# Varying a minibinder against a gene transfer agent family protein

A leucine on one strand of the target, a gene transfer agent family protein, offered a nonpolar surface at a site that also took in a helix and a long, acid-rich loop. The starting binder had 74 residues in three helices and met this site mainly through its second helix. All structures and binding outcomes below were predicted by computation, and none was measured experimentally.

Target sequence: MSASLRAEIVLEWGDGEYAFALRGKEIEELEHICGKVGIGAIYQRVMLGVWFWGDIYNTVRLGLIGGGMGAVEAKRLTDMYIGREKPAVLVTGPNNPETVAKAILNAAFHGVGDIDTGEPKAGENPATE

Starting binder sequence: SNYTIEELIAMLEARQRKAKEQLKASGKLSEDMIEIAALRIQAKLLRYAPNEEDKAKLREAANRIFAKIVKEMQ

The two are predicted to dock like this:
Amino acid sequence: MSASLRAEIVLEWGDGEYAFALRGKEIEELEHICGKVGIGAIYQRVMLGVWFWGDIYNTVRLGLIGGGMGAVEAKRLTDMYIGREKPAVLVTGPNNPETVAKAILNAAFHGVGDIDTGEPKAGENPATE
Amino acid sequence: SNYTIEELIAMLEARQRKAKEQLKASGKLSEDMIEIAALRIQAKLLRYAPNEEDKAKLREAANRIFAKIVKEMQ
Repeated sequence: MSASLRAEIVLEWGDGEYAFALRGKEIEELEHICGKVGIGAIYQRVMLGVWFWGDIYNTVRLGLIGGGMGAVEAKRLTDMYIGREKPAVLVTGPNNPETVAKAILNAAFHGVGDIDTGEPKAGENPATE
Repeated sequence: SNYTIEELIAMLEARQRKAKEQLKASGKLSEDMIEIAALRIQAKLLRYAPNEEDKAKLREAANRIFAKIVKEMQ
């Protein structure tokens, strides 16, 4: 019922599994930080692969905040894993920062639940298909 | 735990292939949508891996299966 109304996505990233979401307040902050352009333009440039590093960094950071993480911890994790402190690979693999940012923005624009992700039954092991 | 790593990898492959079929049927088939679906499926199944070594194996398998599916799109 509410999956398409929720812009929250749970992903494995960095050192764990985290919820990500962009509420209106995260979207407004993202627009401000990313050159005072609309979220549609940010979405477009991220999906086309012509993003600024700050687009990836701040989408993930603000996504963690919108998913319920405190701002200090969100900054610590994104500083650690998106290359502010150490070099990081940005593009390859399904767990890379670019793909995570795309997933967060896609959830905000289109919702979650269009695709069968193989959600297991509550409190049980995954079902075989 | 009720699943071996081999069973989890088989579930990962089956669910990623099913997601590809659903994306194709919806008219949303693209590398980006397949990557996003693969991440969601991986995150769901990693909770059932019993240790960090098996989690790493599942992650590696997810990358390999994703790469195969994307290559099939070409």

Each candidate was made from the baseline, the best design at that point, and compared with it. All changes were in the binder.

## Candidate 1

Changing alanine 19 to leucine gave a candidate that scored below the starting design. In the first helix, alanine had only grazed target Ile115 and Asp116, whereas leucine rested against Ile115. Binder Arg40 lost its contact with target Thr117, which may have offset the added packing.

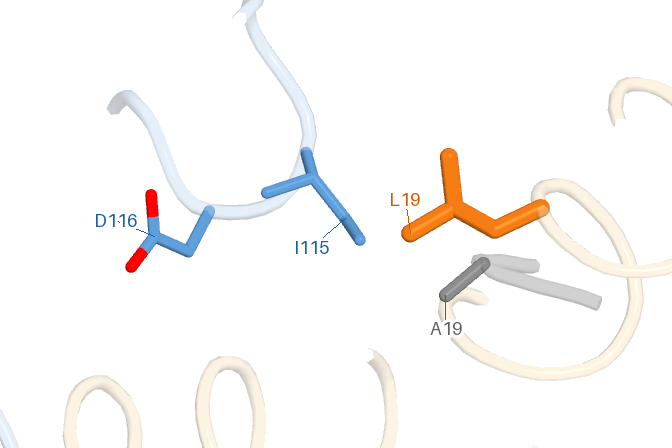
Alanine 19 to leucine beside target Ile115 and Asp116, with the old side chain gray, the new one orange and target residues blue. Only one of the repeated predictions is pictured each time, with dashes for its possible hydrogen bonds; the text counts only contacts that most of the models share.

## Candidate 2

With tyrosine 3 to phenylalanine, aspartate 32 to asparagine and methionine 33 to glutamine, the binder was predicted to bind more tightly. Tyr3, in the opening loop, had lacked a stable partner, but phenylalanine lay against target Pro120 and Lys121. In the second helix, Asn32 traded a salt bridge with target Lys102 for hydrogen bonds to that lysine and the backbone of target Met47. Gln33 hydrogen bonded to target Asn106, where methionine had packed. No change could be credited alone, and all three entered the baseline.

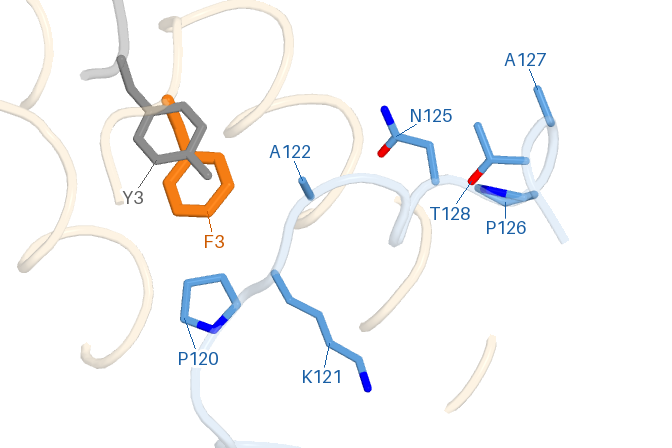
Tyrosine 3 to phenylalanine near target Pro120, Lys121 and Ala122.

## Candidate 3

Changing leucine 39 to lysine was expected to make a much weaker binder. From the second helix, leucine had nestled among target Leu11, Asn95, Thr99 and Val100. Lysine kept only Thr99 of these and added a hydrogen bond to the backbone of target Pro94, probably poor compensation for the lost nonpolar packing.

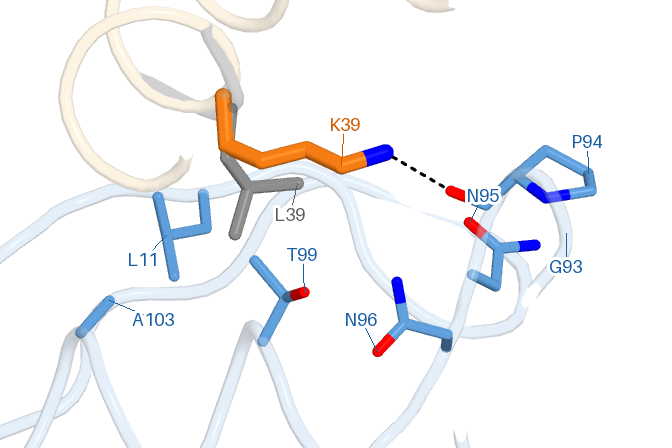
Leucine 39 to lysine among target Leu11, Pro94, Asn95 and Thr99.

## Candidate 4

Together, alanine 19 to methionine, alanine 43 to glutamate and arginine 47 to lysine scored far below the baseline. The candidate could not be placed reliably on the target, so its contacts were unknown. Binder Ala43 had sat against target Leu11, and binder Arg47 had paired with target Glu17. A larger, charged side chain facing that leucine was a plausible cause, though it was not tested alone.

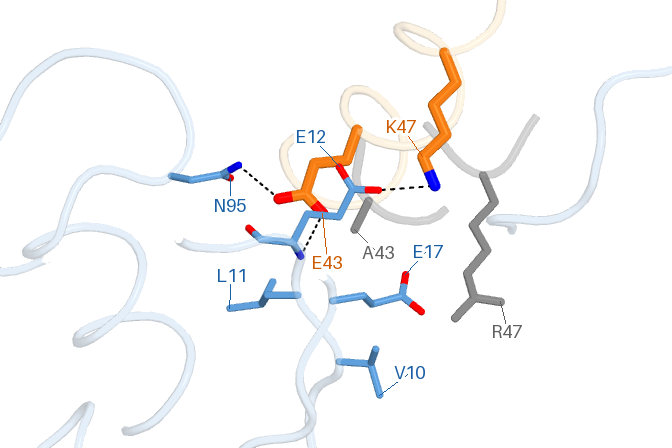
Alanine 43 to glutamate and arginine 47 to lysine near target Leu11, Glu12 and Glu17.

## Candidate 5

The candidate carrying glutamine 33 to methionine and leucine 46 to lysine scored above the baseline. The restored methionine packed against target Asn106 in place of the hydrogen bond. Lys46, late in the second helix, kept leucine's contact with target Glu12 and added a salt bridge to it. Lysine's long stem and positive tip seemed suited to that acid, although either change could have helped. Both were carried forward.

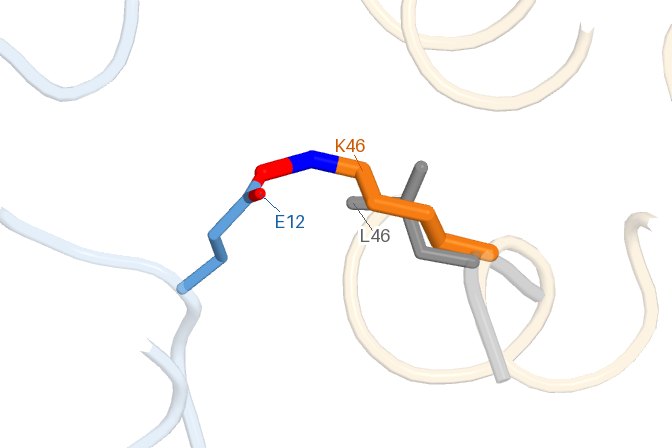
Leucine 46 to lysine beside target Glu12.

## Candidate 6

After changing isoleucine 36 to leucine, the binder was predicted to bind far more weakly. Isoleucine, in the second helix, had lain against Lys102, Ala103 and Asn106 of the target helix. Leucine left Lys102 and reached target Ile9 and Ala107. Meanwhile, binder Leu23 and Lys28 lost target Asp114, and binder Asn32 lost its bond to target Met47. The different branching may have shifted the surrounding interface.

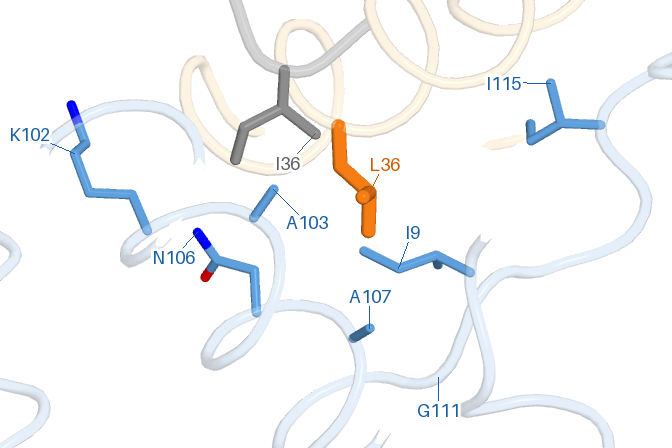
Isoleucine 36 to leucine among target Ile9, Lys102, Ala103, Asn106 and Ala107.

## Candidate 7

Pairing methionine 33 to alanine with glutamate 35 to methionine scored far below the baseline. Alanine no longer reached target Asn106. Met35 still touched target Thr99 but lacked glutamate's hydrogen bond to it. Both changes removed a hold on the target helix, and their costs could not be separated.

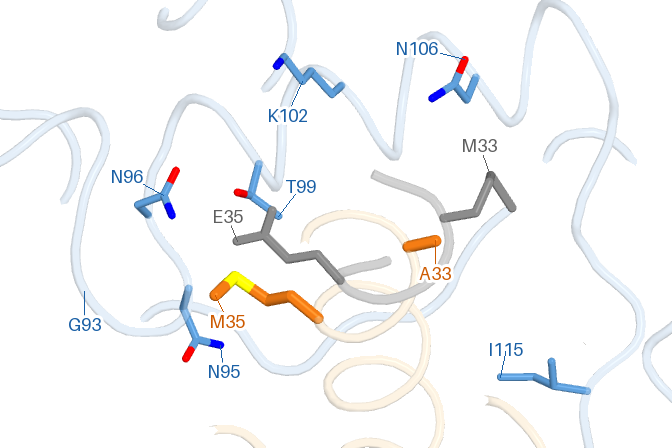
Glutamate 35 to methionine and methionine 33 to alanine near target Thr99, Lys102 and Asn106.

## Candidate 8

Isoleucine 36 to valine was expected to give a weaker binder. Valine retained target Lys102 and Ala103 but lost Asn106. It branches next to the backbone as isoleucine does, with one carbon fewer. Keeping that shape may explain why it cost less than leucine had.

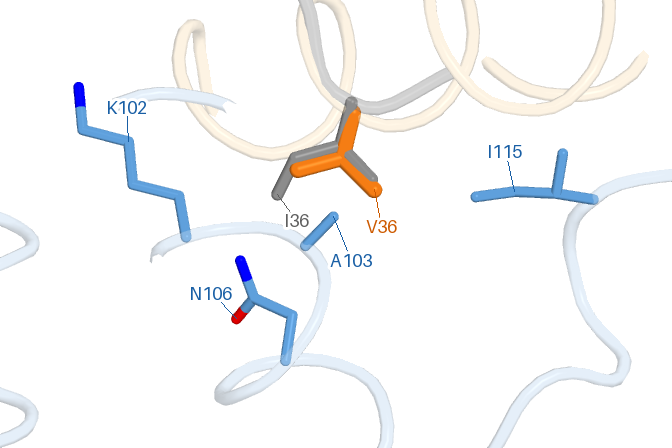
Isoleucine 36 to valine beside target Lys102, Ala103 and Asn106.

## Candidate 9

With arginine 40 to tyrosine and isoleucine 41 to arginine, the candidate scored far below the baseline. Binder Arg40, midway along the second helix, had stretched across target Ile9, Val112, Ile115 and Thr117 and hydrogen bonded to the Val112 backbone. Binder Ile41 had also touched target Ile115. No dependable complex emerged, but a rigid ring and a relocated charge plausibly fitted this largely nonpolar patch poorly.

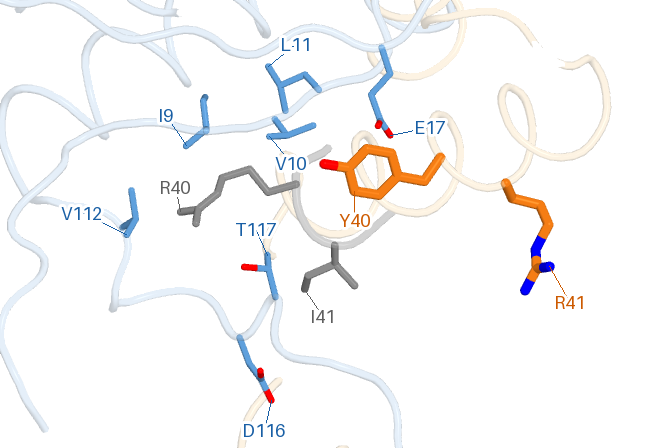
Arginine 40 to tyrosine and isoleucine 41 to arginine, laid onto the baseline's pose near target Ile9, Val112 and Thr117.

## Candidate 10

A design combining leucine 23 to histidine, glutamate 35 to threonine and arginine 40 to methionine was predicted to bind much more weakly. His23, in the first helix, only skimmed target Asp114, where leucine had packed. Thr35 and Met40 kept their predecessors' packing partners but lost the hydrogen bonds to target Thr99 and the target Val112 backbone, respectively. This suggested that packing alone was insufficient, without singling out one change.

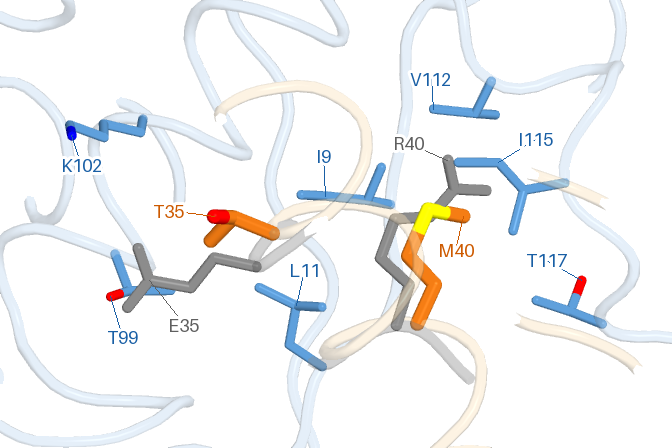
Arginine 40 to methionine and glutamate 35 to threonine near target Ile9, Thr99, Val112 and Ile115.

## Candidate 11

Glutamate 7 to glutamine with leucine 39 to alanine scored far below the baseline. Binder position 7 remained at the fringe of target Asn125. Alanine, however, gave up leucine's close fit against target Leu11, Thr99 and Val100. That loss was the likelier cause, in keeping with the lysine result at this position.

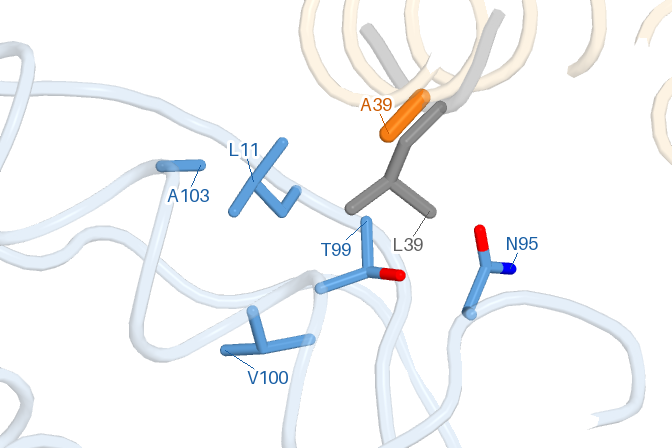
Leucine 39 to alanine among target Leu11, Asn95, Thr99 and Val100.

## Candidate 12

Changing methionine 11 to aspartate and arginine 15 to lysine was expected to yield a far weaker binder. In the first helix, Met11 had leaned on target Pro120. Binder Arg15 had hydrogen bonded to the target backbone at Asp116, Gly118 and Glu119 and formed salt bridges with Asp116 and Glu124. The new binding arrangement was too uncertain to read. Aspartate may have been repelled by the acidic loop, and lysine offers fewer hydrogen bond donors than arginine.

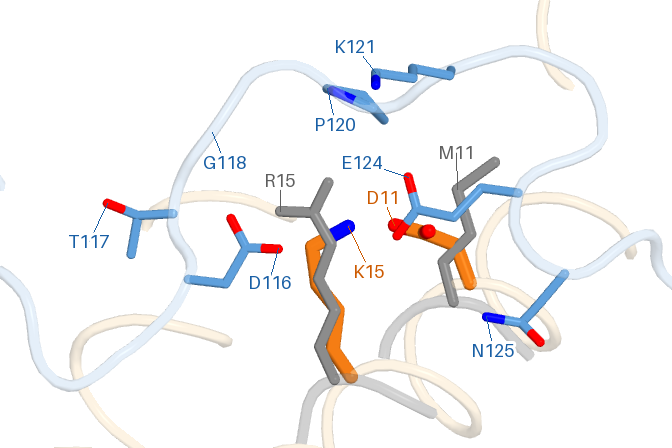
Arginine 15 to lysine and methionine 11 to aspartate, laid onto the baseline's pose near target Asp116, Gly118, Pro120 and Glu124.

## Candidate 13

The combination of glutamate 7 to phenylalanine, arginine 40 to methionine and alanine 43 to tyrosine scored far below the baseline. Its position on the target was unresolved, leaving no new contacts to explain the result. Methionine could not supply arginine's hydrogen bond to target Val112, and tyrosine may have crowded target Leu11 where alanine had fitted.

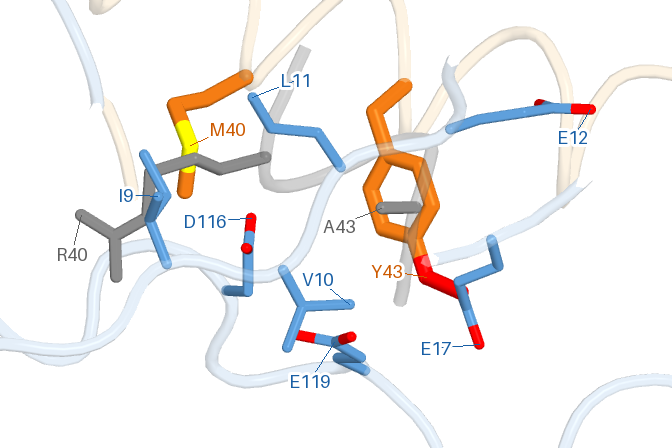
Arginine 40 to methionine and alanine 43 to tyrosine near target Ile9, Leu11 and Glu12.

## Candidate 14

With arginine 40 to lysine alone, the binder was predicted to bind far more weakly. Lysine kept target Ile9 but lost Val112, Ile115 and Thr117, along with the backbone hydrogen bond. Since the charge was unchanged, arginine's reach and flat, hydrogen bonding tip appeared to be what mattered.

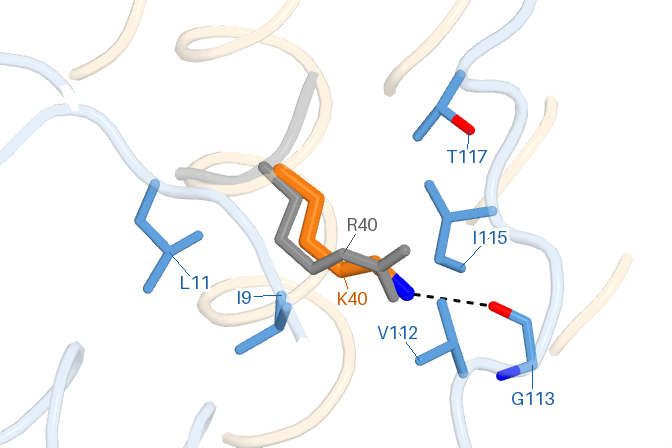
Arginine 40 to lysine among target Ile9, Val112, Ile115 and Thr117.

## Candidate 15

Glutamine 22 to methionine scored below the baseline. At this position in the first helix, both side chains merely brushed target Asp114, so the contacts did not explain the decline.

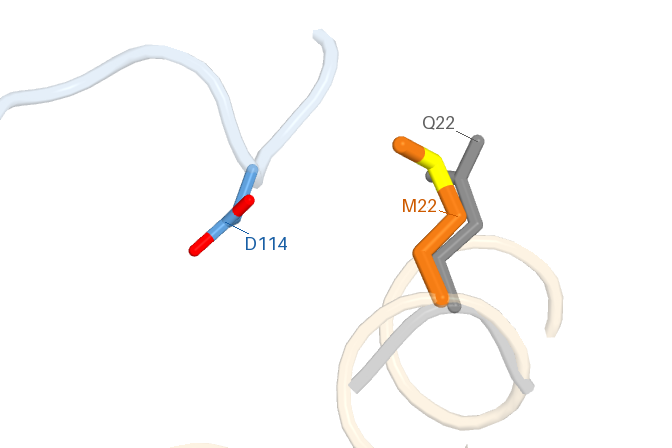
Glutamine 22 to methionine beside target Asp114.

## Candidate 16

Changing serine 26 to lysine was expected to make a stronger binder. Serine, late in the first helix, had made no lasting contact, while the longer lysine formed a salt bridge with target Asp114. This attraction apparently outweighed the loss of a hydrogen bond from binder Arg15 to the backbone of target Asp116. The change was kept.

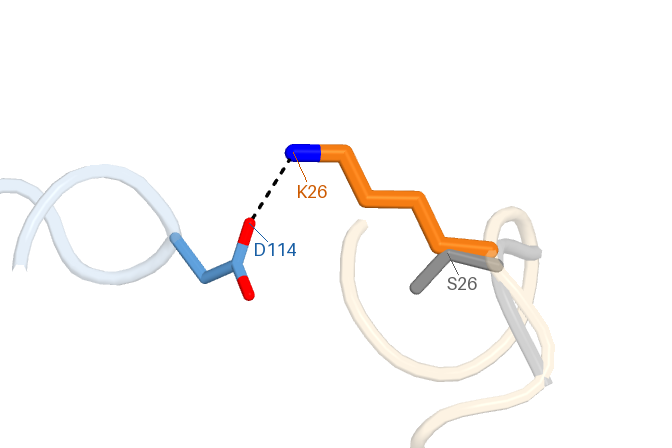
Serine 26 to lysine beside target Asp114.

## The final design and the site's preferences

Candidate 16 was the best overall and scored far above the start. It differed by tyrosine 3 to phenylalanine, serine 26 to lysine, aspartate 32 to asparagine and leucine 46 to lysine.

Final binder sequence: SNFTIEELIAMLEARQRKAKEQLKAKGKLSENMIEIAALRIQAKLKRYAPNEEDKAKLREAANRIFAKIVKEMQ

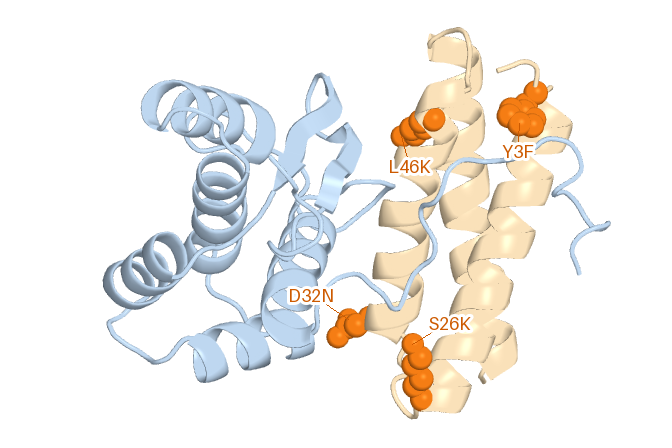
The final complex, with the target pale blue, the binder pale orange and side chains that differ from the start as orange spheres.

The predictions favored a closely fitted second helix on the binder: isoleucine at 36 against the target helix, leucine at 39 against target Leu11 and Val100, and arginine at 40 reaching the target Val112 backbone. Combined changes suggested, less firmly, keeping a small residue at binder position 43, a hydrogen bonding glutamate at 35, nonpolar side chains at 11, 33 and 41, and arginine at 15 facing the acidic loop.

Around that core, they favored lysine at binder position 26 for target Asp114. Lysine at 46 for target Glu12, phenylalanine at 3 for target Pro120 and asparagine at 32 for target Met47 and Lys102 were supported only in combination. The predictions went against placing a charge at binder position 39 and probably against shrinking it or enlarging position 43. They also disfavored even conservative replacements at 36 and 40, where side chain shape seemed to matter as much as chemical class.